# Substitutions in a minibinder against a bacterial nucleotidyl transferase domain protein

The target is a bacterial polymerase nucleotidyl transferase domain-containing protein.

Target sequence: MRPSIPFEQRRDDIRVIARRFRVANPRVFGSVLHGEDTDGSDLDLLVDPLPGTTLFDLGGLQGELEELLGVPVDVRTPGGLPPKFRAAVLAEAKPV

Starting binder sequence: MSPEEVLEDVREPLEANKRHLKNWEEVGERGKQEIIDLIESGKYKEAEEKAEDLKKKVRNFLFYWSMLQDKIIDQLIDLAKELQ

Modelled complex:
Amino acid sequence: MRPSIPFEQRRDDIRVIARRFRVANPRVFGSVLHGEDTDGSDLDLLVDPLPGTTLFDLGGLQGELEELLGVPVDVRTPGGLPPKFRAAVLAEAKPV
Amino acid sequence: MSPEEVLEDVREPLEANKRHLKNWEEVGERGKQEIIDLIESGKYKEAEEKAEDLKKKVRNFLFYWSMLQDKIIDQLIDLAKELQ
Repeated sequence: MRPSIPFEQRRDDIRVIARRFRVANPRVFGSVLHGEDTDGSDLDLLVDPLPGTTLFDLGGLQGELEELLGVPVDVRTPGGLPPKFRAAVLAEAKPV
Repeated sequence: MSPEEVLEDVREPLEANKRHLKNWEEVGERGKQEIIDLIESGKYKEAEEKAEDLKKKVRNFLFYWSMLQDKIIDQLIDLAKELQ
């Protein structure tokens, strides 16, 4: 299943789930943003960490979204992006 | 990216990953002790619920952490290929 399908169907649910973790500003980037996603593509999400964010938050959010959407989800932070691509991803990413 | 930039780029994530793993160990040990304490206090339903939650949390953490390792290793593999 293309990740864009459940992403568009469940945008509100993604926002609700994200609020339960120490993150802010969930945004989409990558193939789903550009309409280039195929079966087996990841849903690429960018979030801002809040004070006290740990990998329990990032891994938990990723795991719950994968359960919700039934597709692979890759949750990233700006600091976790390769520096070469960071500015471009930050500029292009759109709010969930 | 120059080789020096790639090596500098992975340095901080490598150090951060050590701290993340230490945090995982601490949370796991504390969580297990809390479950033991609940069992010893006769709070069996609470213990079961906490154990299921802890198991999910530590698995999700470790999966995410291993993904971060793979990305760093891939950057290093790409560098080694470029220098040949």

All structures and effects described here are computed predictions, and no binding has been measured.

## The central contacts and their rim

Binder Y64 lies against target L55, L58, G59, Q62 and V75 and hydrogen-bonds to the V75 backbone, while binder K71 pairs with target D74 and rests against R76. Would you expect Y64W+K71R to loosen the binder's hold?

Yes, the predicted hold loosens greatly, so the starting design remains the incumbent, the best so far and the basis for the next design. The variant cannot be placed reliably on the target. Tryptophan may be too bulky here and lacks tyrosine's hydroxyl, though either substitution could be responsible.

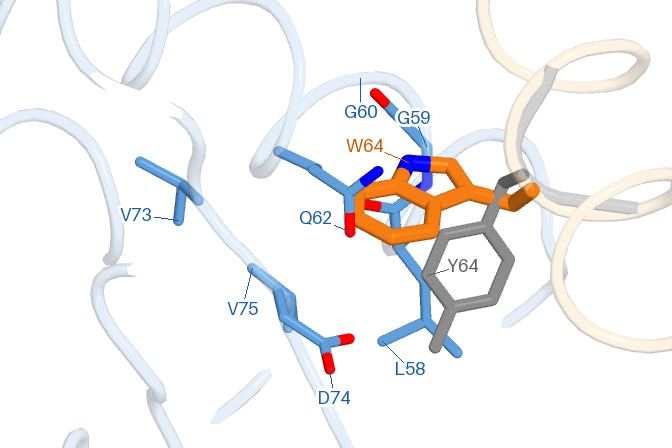
Y64W overlaid on the incumbent's pose near target L58, G59, Q62 and V75, with the old side chain gray, the new one orange and target residues blue. Only one of the repeated predictions is pictured each time, with dashes for its possible hydrogen bonds; a bond that most other predictions lack is treated as absent in the text.

Binder D9 touches target P83, and binder H20 touches target L55. Could you help me understand how D9V+H20V affects recognition of the target?

Predicted recognition suffers badly, and no dependable binding arrangement emerges. Valine is short and sits less comfortably in helices than many residues, so the pair may both remove contacts and unsettle the first helix.

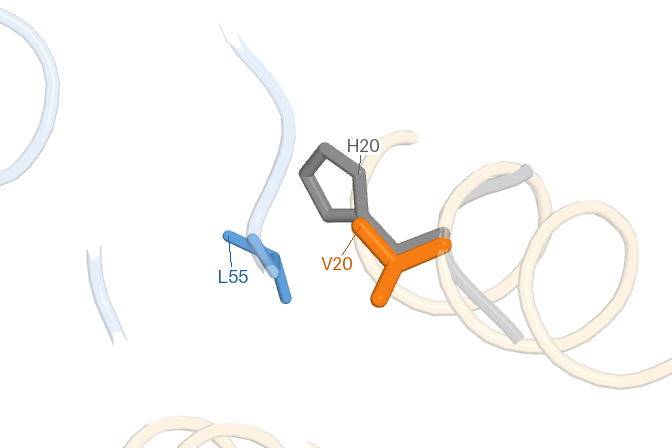
H20V overlaid on the incumbent's pose beside target L55.

Binder F63 only grazes target Q62. Could F63R weaken the interaction?

That is unlikely: binding is predicted to stay similar, and the incumbent stays. R63 forms a salt bridge with target E66, while binder D9 reaches target K84 and binder E12 meets target P83 and pairs with R86. The added contacts bring no clear benefit in this design.

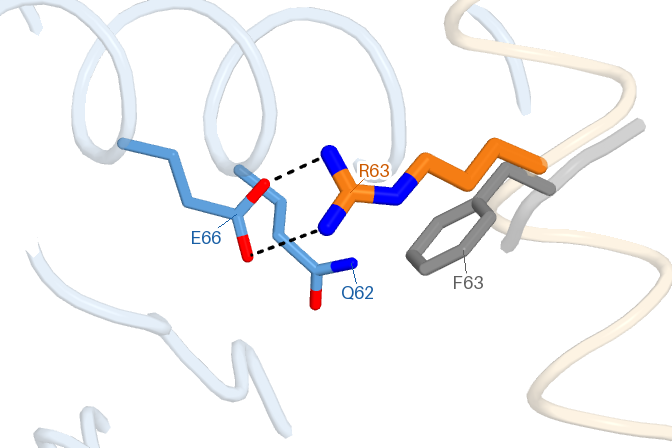
F63R with target Q62 and E66.

I need a binder at least as good as the incumbent. Does Y64F+K71Y, which changes the residues bonded to the target's V75 backbone and D74, clear that bar?

No, it is predicted to fall far short, with no trustworthy placement. Phenylalanine keeps the ring but loses the hydroxyl, and tyrosine at 71 cannot form a salt bridge. The missing hydrogen bond is a plausible cause, although this pair does not isolate it.

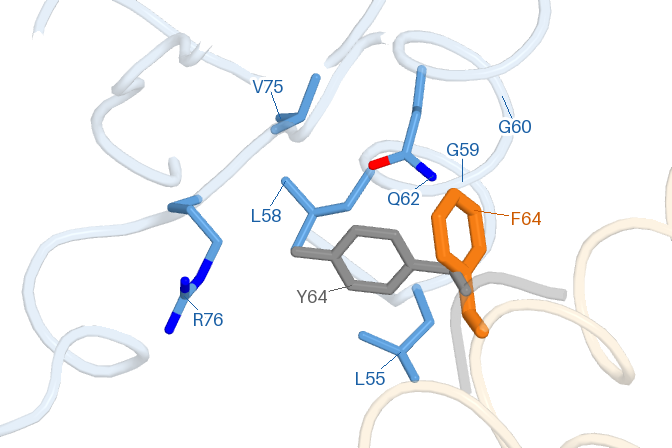
Y64F overlaid on the incumbent's pose among target L55, L58, Q62 and V75.

Binder P13, in the first helix, makes no consistent contact with the target. Can you tell me whether P13K damages the interface?

Yes, predicted binding suffers, and the binder's position becomes uncertain. Replacing a proline often steadies a helix, but no benefit appears here, and the contacts do not explain the loss.

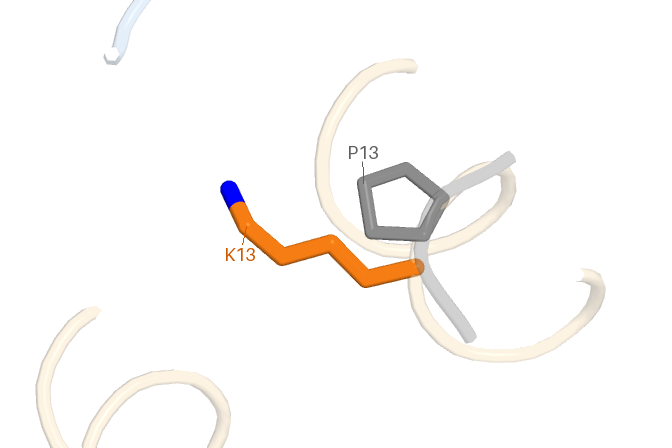
P13K overlaid on the incumbent's pose, with no target residue near enough to draw.

Binder N60 lies over target G59 and G60. Would you expect N60G to loosen the hold?

Yes, the modelled hold is much looser, and the complex is poorly defined. The target's glycines leave a flat stretch of helix that asparagine can cover. Glycine in the binder probably gives up that packing and makes the second helix more flexible.

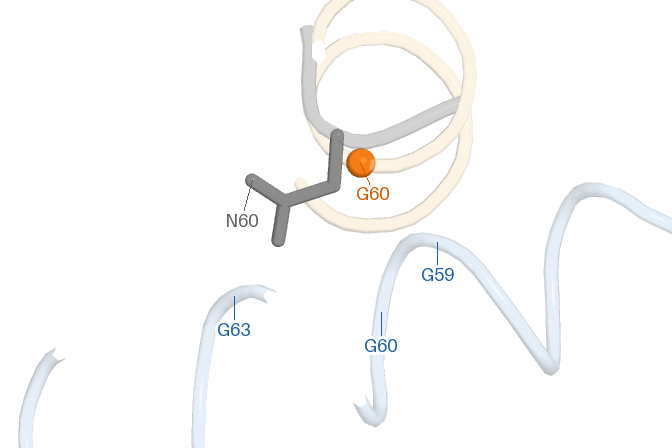
N60G opposite target G59, G60 and G63.

Binder K56 forms a salt bridge with target E67. What does K56R do to recognition?

Recognition is predicted to suffer, with no reliable fit to inspect. Arginine preserves the positive charge, so its longer reach or broader tip may be the difficulty, but the contacts cannot settle this.

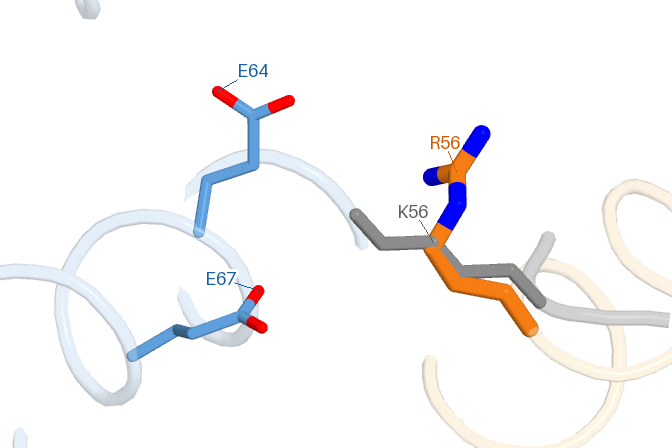
K56R with target E64 and E67.

Binder N60 covers target G59 and G60, and binder K71 sits between target D74 and R76. Could N60L+K71E weaken the interaction?

Yes, it is expected to weaken it, and the variant has no clear placement. Leucine may fit the flat glycine surface poorly, while glutamate could be attracted to target R76 but repelled by D74. The two effects cannot be separated.

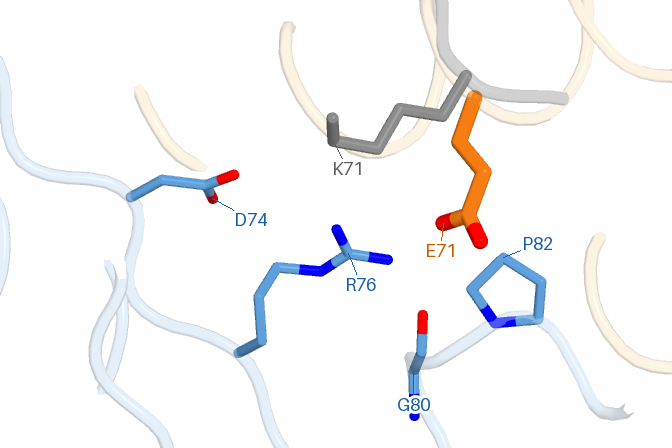
K71E overlaid on the incumbent's pose near target D74, R76, G80 and P82.

## Around target F56 and the charged edges

Binder W24, in the first helix, rests against target F56. If I need to at least match the incumbent, does W24L qualify?

Yes, it is predicted to surpass it by a wide margin and becomes the incumbent. L24 still touches target F56, and binder N23 now meets target T54 and F56. Binder Y64 stops packing against target V75 but keeps its hydrogen bond. The smaller hydrophobic side chain probably lets this part of the helix settle closer.

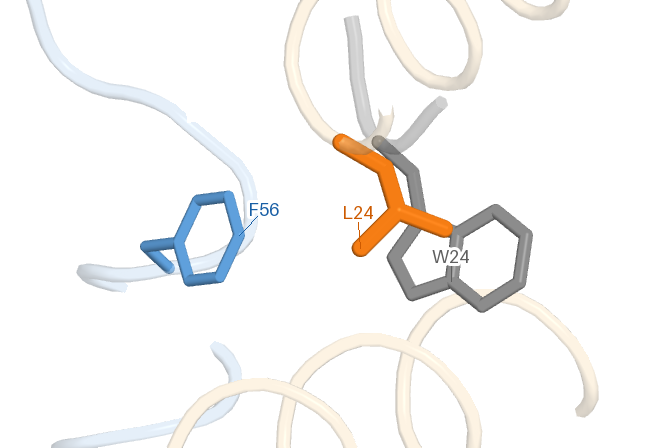
W24L beside target F56.

Binder Q75, in the second helix, has no lasting contact with the target. Would you be able to tell me whether Q75T damages the interface?

Predicted binding holds about level, and the substitution is not carried forward. T75 makes no consistent contact either, which probably explains why so little changes.

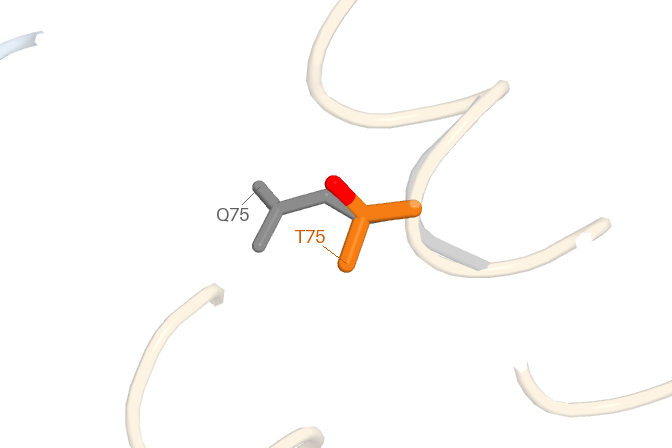
Q75T, with no target residue near enough to draw.

Binder K56 pairs with target E67, and binder K57 lies along target F56. Would you expect K56Y+K57V to loosen the hold?

Yes, the computed hold loosens sharply, leaving no convincing arrangement. Tyrosine cannot supply the charge for the salt bridge, and valine may be too short to replace lysine's long carbon chain against the ring. Either loss could matter.

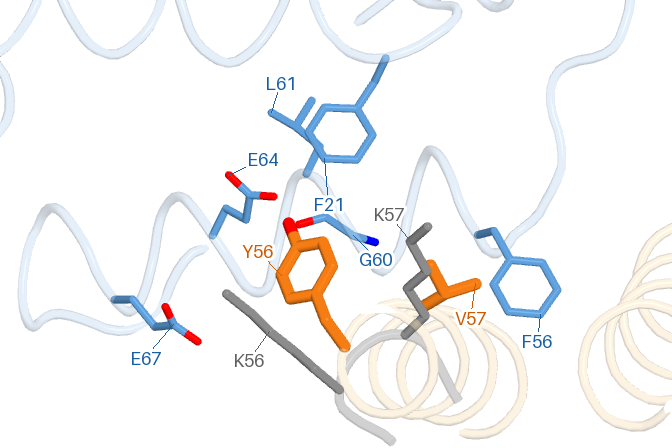
K56Y+K57V overlaid on the incumbent's pose near target F56, G60, E64 and E67.

Binder P13 has no regular partner, while binder K71 pairs with target D74 but also sits close to the positive R76. I wonder, how does P13K+K71D affect recognition?

Predicted recognition improves, and this design, which retains W24L, becomes the incumbent. D71 forms a salt bridge with target R76, while K13 lies near the like-charged target R86. Binder N60 gains contact with target G59, binder M67 meets target R76, and binder D78 pairs with target K84.

Turning repulsion from R76 into attraction is a plausible reason, since P13K alone fares worse. That comparison lacks W24L, however, so K71D cannot take sole credit. The N60L+K71E result also shows that a negative charge at 71 guarantees nothing.

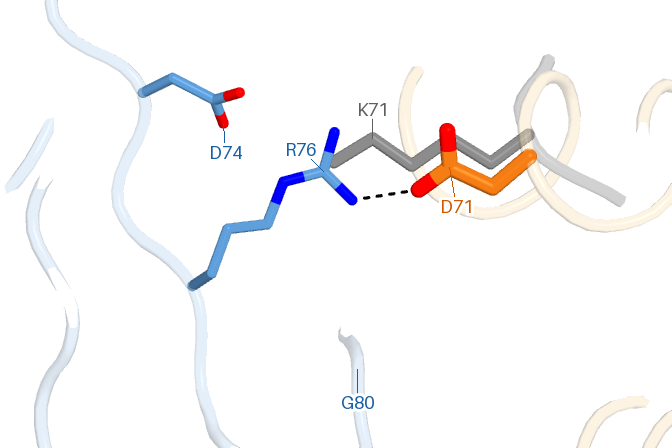
K71D with target D74, R76 and G80.

## The face over target L55 and the neighbouring strand

Binder F61 presses against both L55 and F56 of the target. Could F61V weaken the interaction?

Yes, it is predicted to weaken it greatly. V61 still touches both residues, but its small side chain probably fills much less of the space beside them. Keeping the same neighbours does not ensure equally good packing.

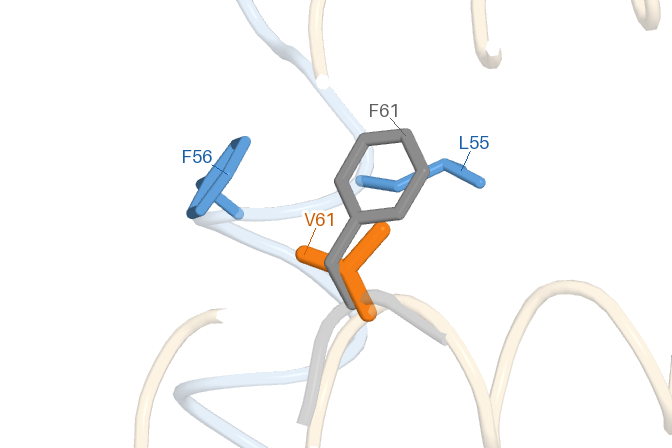
F61V with target L55 and F56.

Binder L24 touches target F56, and binder N60 touches target G59. I need something no worse than the incumbent, so does L24Q+N60S clear the bar?

No, it falls far short in the prediction, and its position on the target is unresolved. Glutamine brings a polar group to a hydrophobic contact, and serine may cover too little of the glycine surface. Both could contribute.

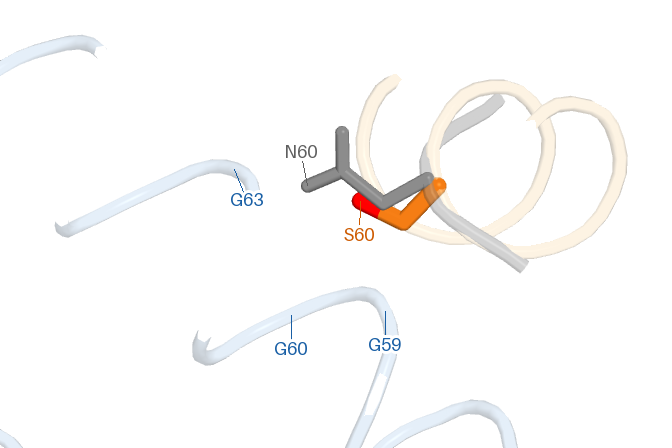
N60S overlaid on the incumbent's pose opposite target G59, G60 and G63.

Binder M67 leans on target R76, and binder L68 on target L55. Can you tell me whether M67I+L68K damages the interface?

Yes, binding is expected to suffer. I67 loses the R76 contact and only brushes target Q62, while K68 still touches L55. The shorter reach at 67, the new charge beside a hydrophobic residue, or both may account for the decline.

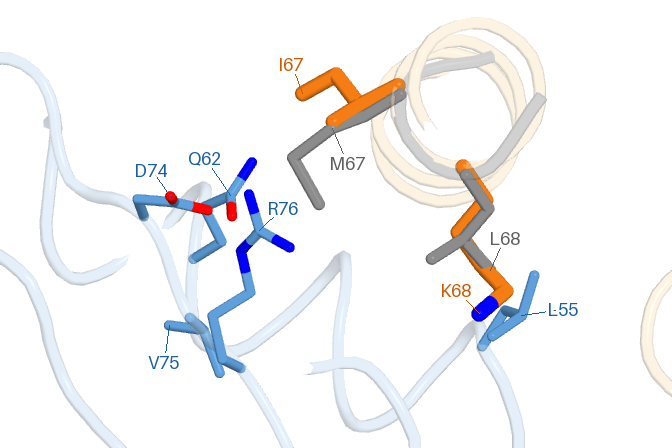
M67I+L68K with target L55, Q62, D74 and R76.

Binder D9 now just skims target P83 and R86, while binder Y64 contacts target L55, L58, G59 and Q62 and bonds to the V75 backbone. Would you expect D9F+Y64Q to loosen the hold?

Yes, the predicted hold is far looser. Q64 keeps the backbone bond, touches L55 and L58 and hydrogen-bonds to Q62, but loses G59. F9 rests on target P83, binder F63 meets target Q62, and binder K13 leaves target R86 to bond with the G79 backbone. These gains may not make up for the lost aromatic ring at 64, although D9F could share the blame.

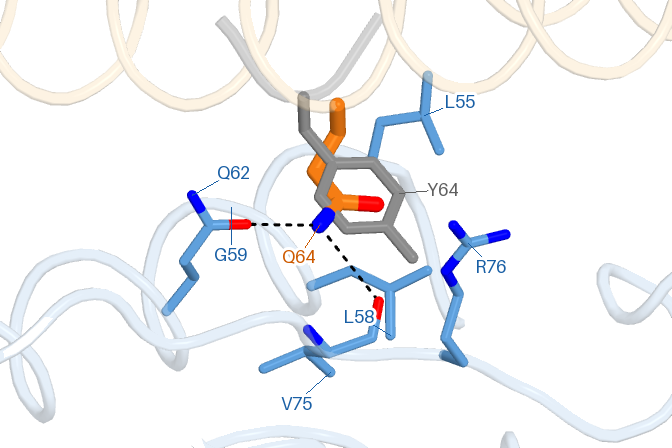
Y64Q among target L55, L58, G59, Q62 and V75.

Binder N23 contacts target T54 and F56, and binder M67 contacts target R76. Could you help me understand the effect of N23L+M67K on recognition?

Modelled recognition looks essentially the same, so the incumbent stays. L23 keeps both neighbours. K67 hydrogen-bonds to target Q62 and pairs with D74, but it also lies near the positive R76, so attraction and repulsion may roughly cancel.

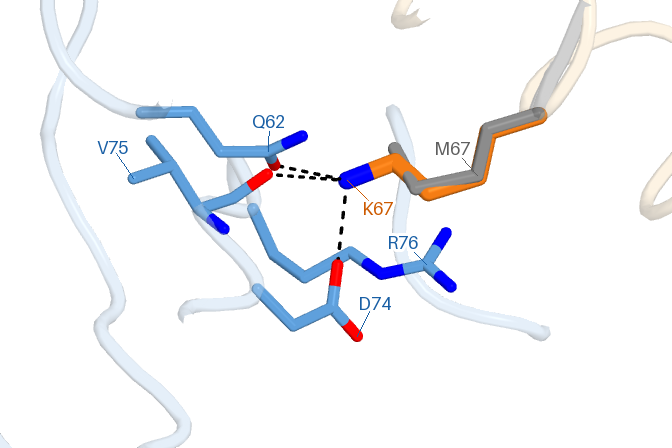
M67K with target Q62, D74, V75 and R76.

Binder F61 fits against target L55 and F56. Could F61W weaken the interaction?

Yes, the interaction is predicted to be much weaker. The binder shifts, W61 finds no stable contact, and the links from binder M67 to target R76 and from binder D78 to target K84 disappear. Taken with F61V, this suggests a space that valine underfills and tryptophan overfills.

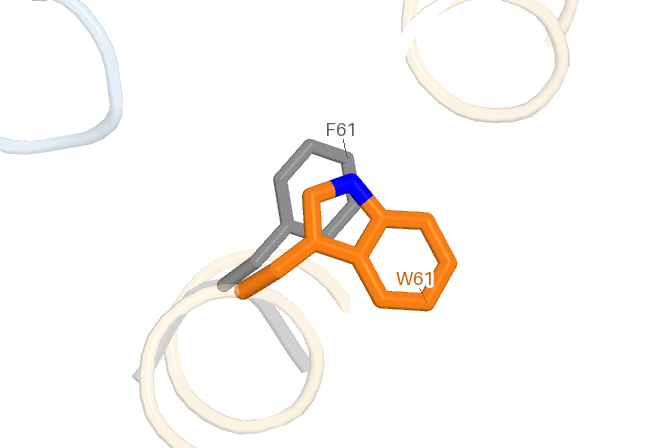
F61W with the incumbent overlaid on the new pose and no target residue near enough to draw.

## The flanks near target Q62 and P83

Binder F63 lightly brushes target Q62, and in this incumbent binder Q75 rests on target P83. I need a binder at least as good, so does F63R+Q75T clear that bar?

Yes, it is predicted to surpass the incumbent and replaces it. R63 forms a salt bridge with target E66, and T75 just grazes target P82 and P83. Binder K13 now touches target G80 and hydrogen-bonds to the L81 backbone, while binder D71 meets target P82.

Each substitution alone is about neutral in an earlier design, so the benefit may depend on the pairing or on the substitutions adopted since. Perhaps the smaller threonine lets the target's loop approach while arginine secures the other flank.

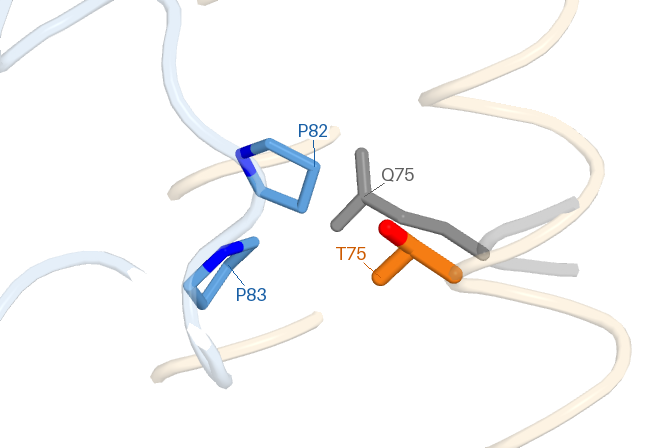
Q75T with target P82 and P83.

## The whole interface

The best design overall carries P13K+W24L+F63R+K71D+Q75T and is predicted to bind far better than the start, with a confidently modelled interface.

Final binder sequence: MSPEEVLEDVREKLEANKRHLKNLEEVGERGKQEIIDLIESGKYKEAEEKAEDLKKKVRNFLRYWSMLQDDIIDTLIDLAKELQ

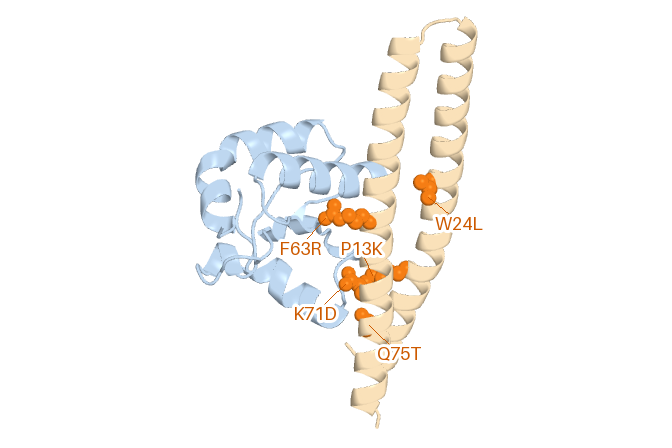
The final complex, with the target pale blue, the binder pale orange and the side chains that differ from the start as orange spheres.

What does this target want from a binder?

The predictions favor closely fitted hydrophobic packing over target L55 and F56. The clearest evidence is for phenylalanine at binder position 61 and leucine in place of tryptophan at 24, with binder H20, V27, K57, W65 and L68 completing the patch. Beside it, they favor asparagine at 60 over the target's glycine surface and tyrosine at 64, which offers both a ring and a hydrogen bond to the target's V75 backbone. Every design replacing Y64 fares far worse, though each carries a second substitution.

Around this centre, the favored design matches charges: binder K56 with target E67, R63 with target E66, D71 with target R76, and D78 with target K84. Binder K13, R63, D71 and T75 are supported as parts of combinations, while positions 23 and 67 tolerate at least the paired change to leucine and lysine.

The predictions argue against shrinking or enlarging binder F61, placing glycine at 60, or assuming that arginine can stand in for K56. On the less certain evidence of paired substitutions, they also discourage polar or charged side chains at binder positions 24 and 68.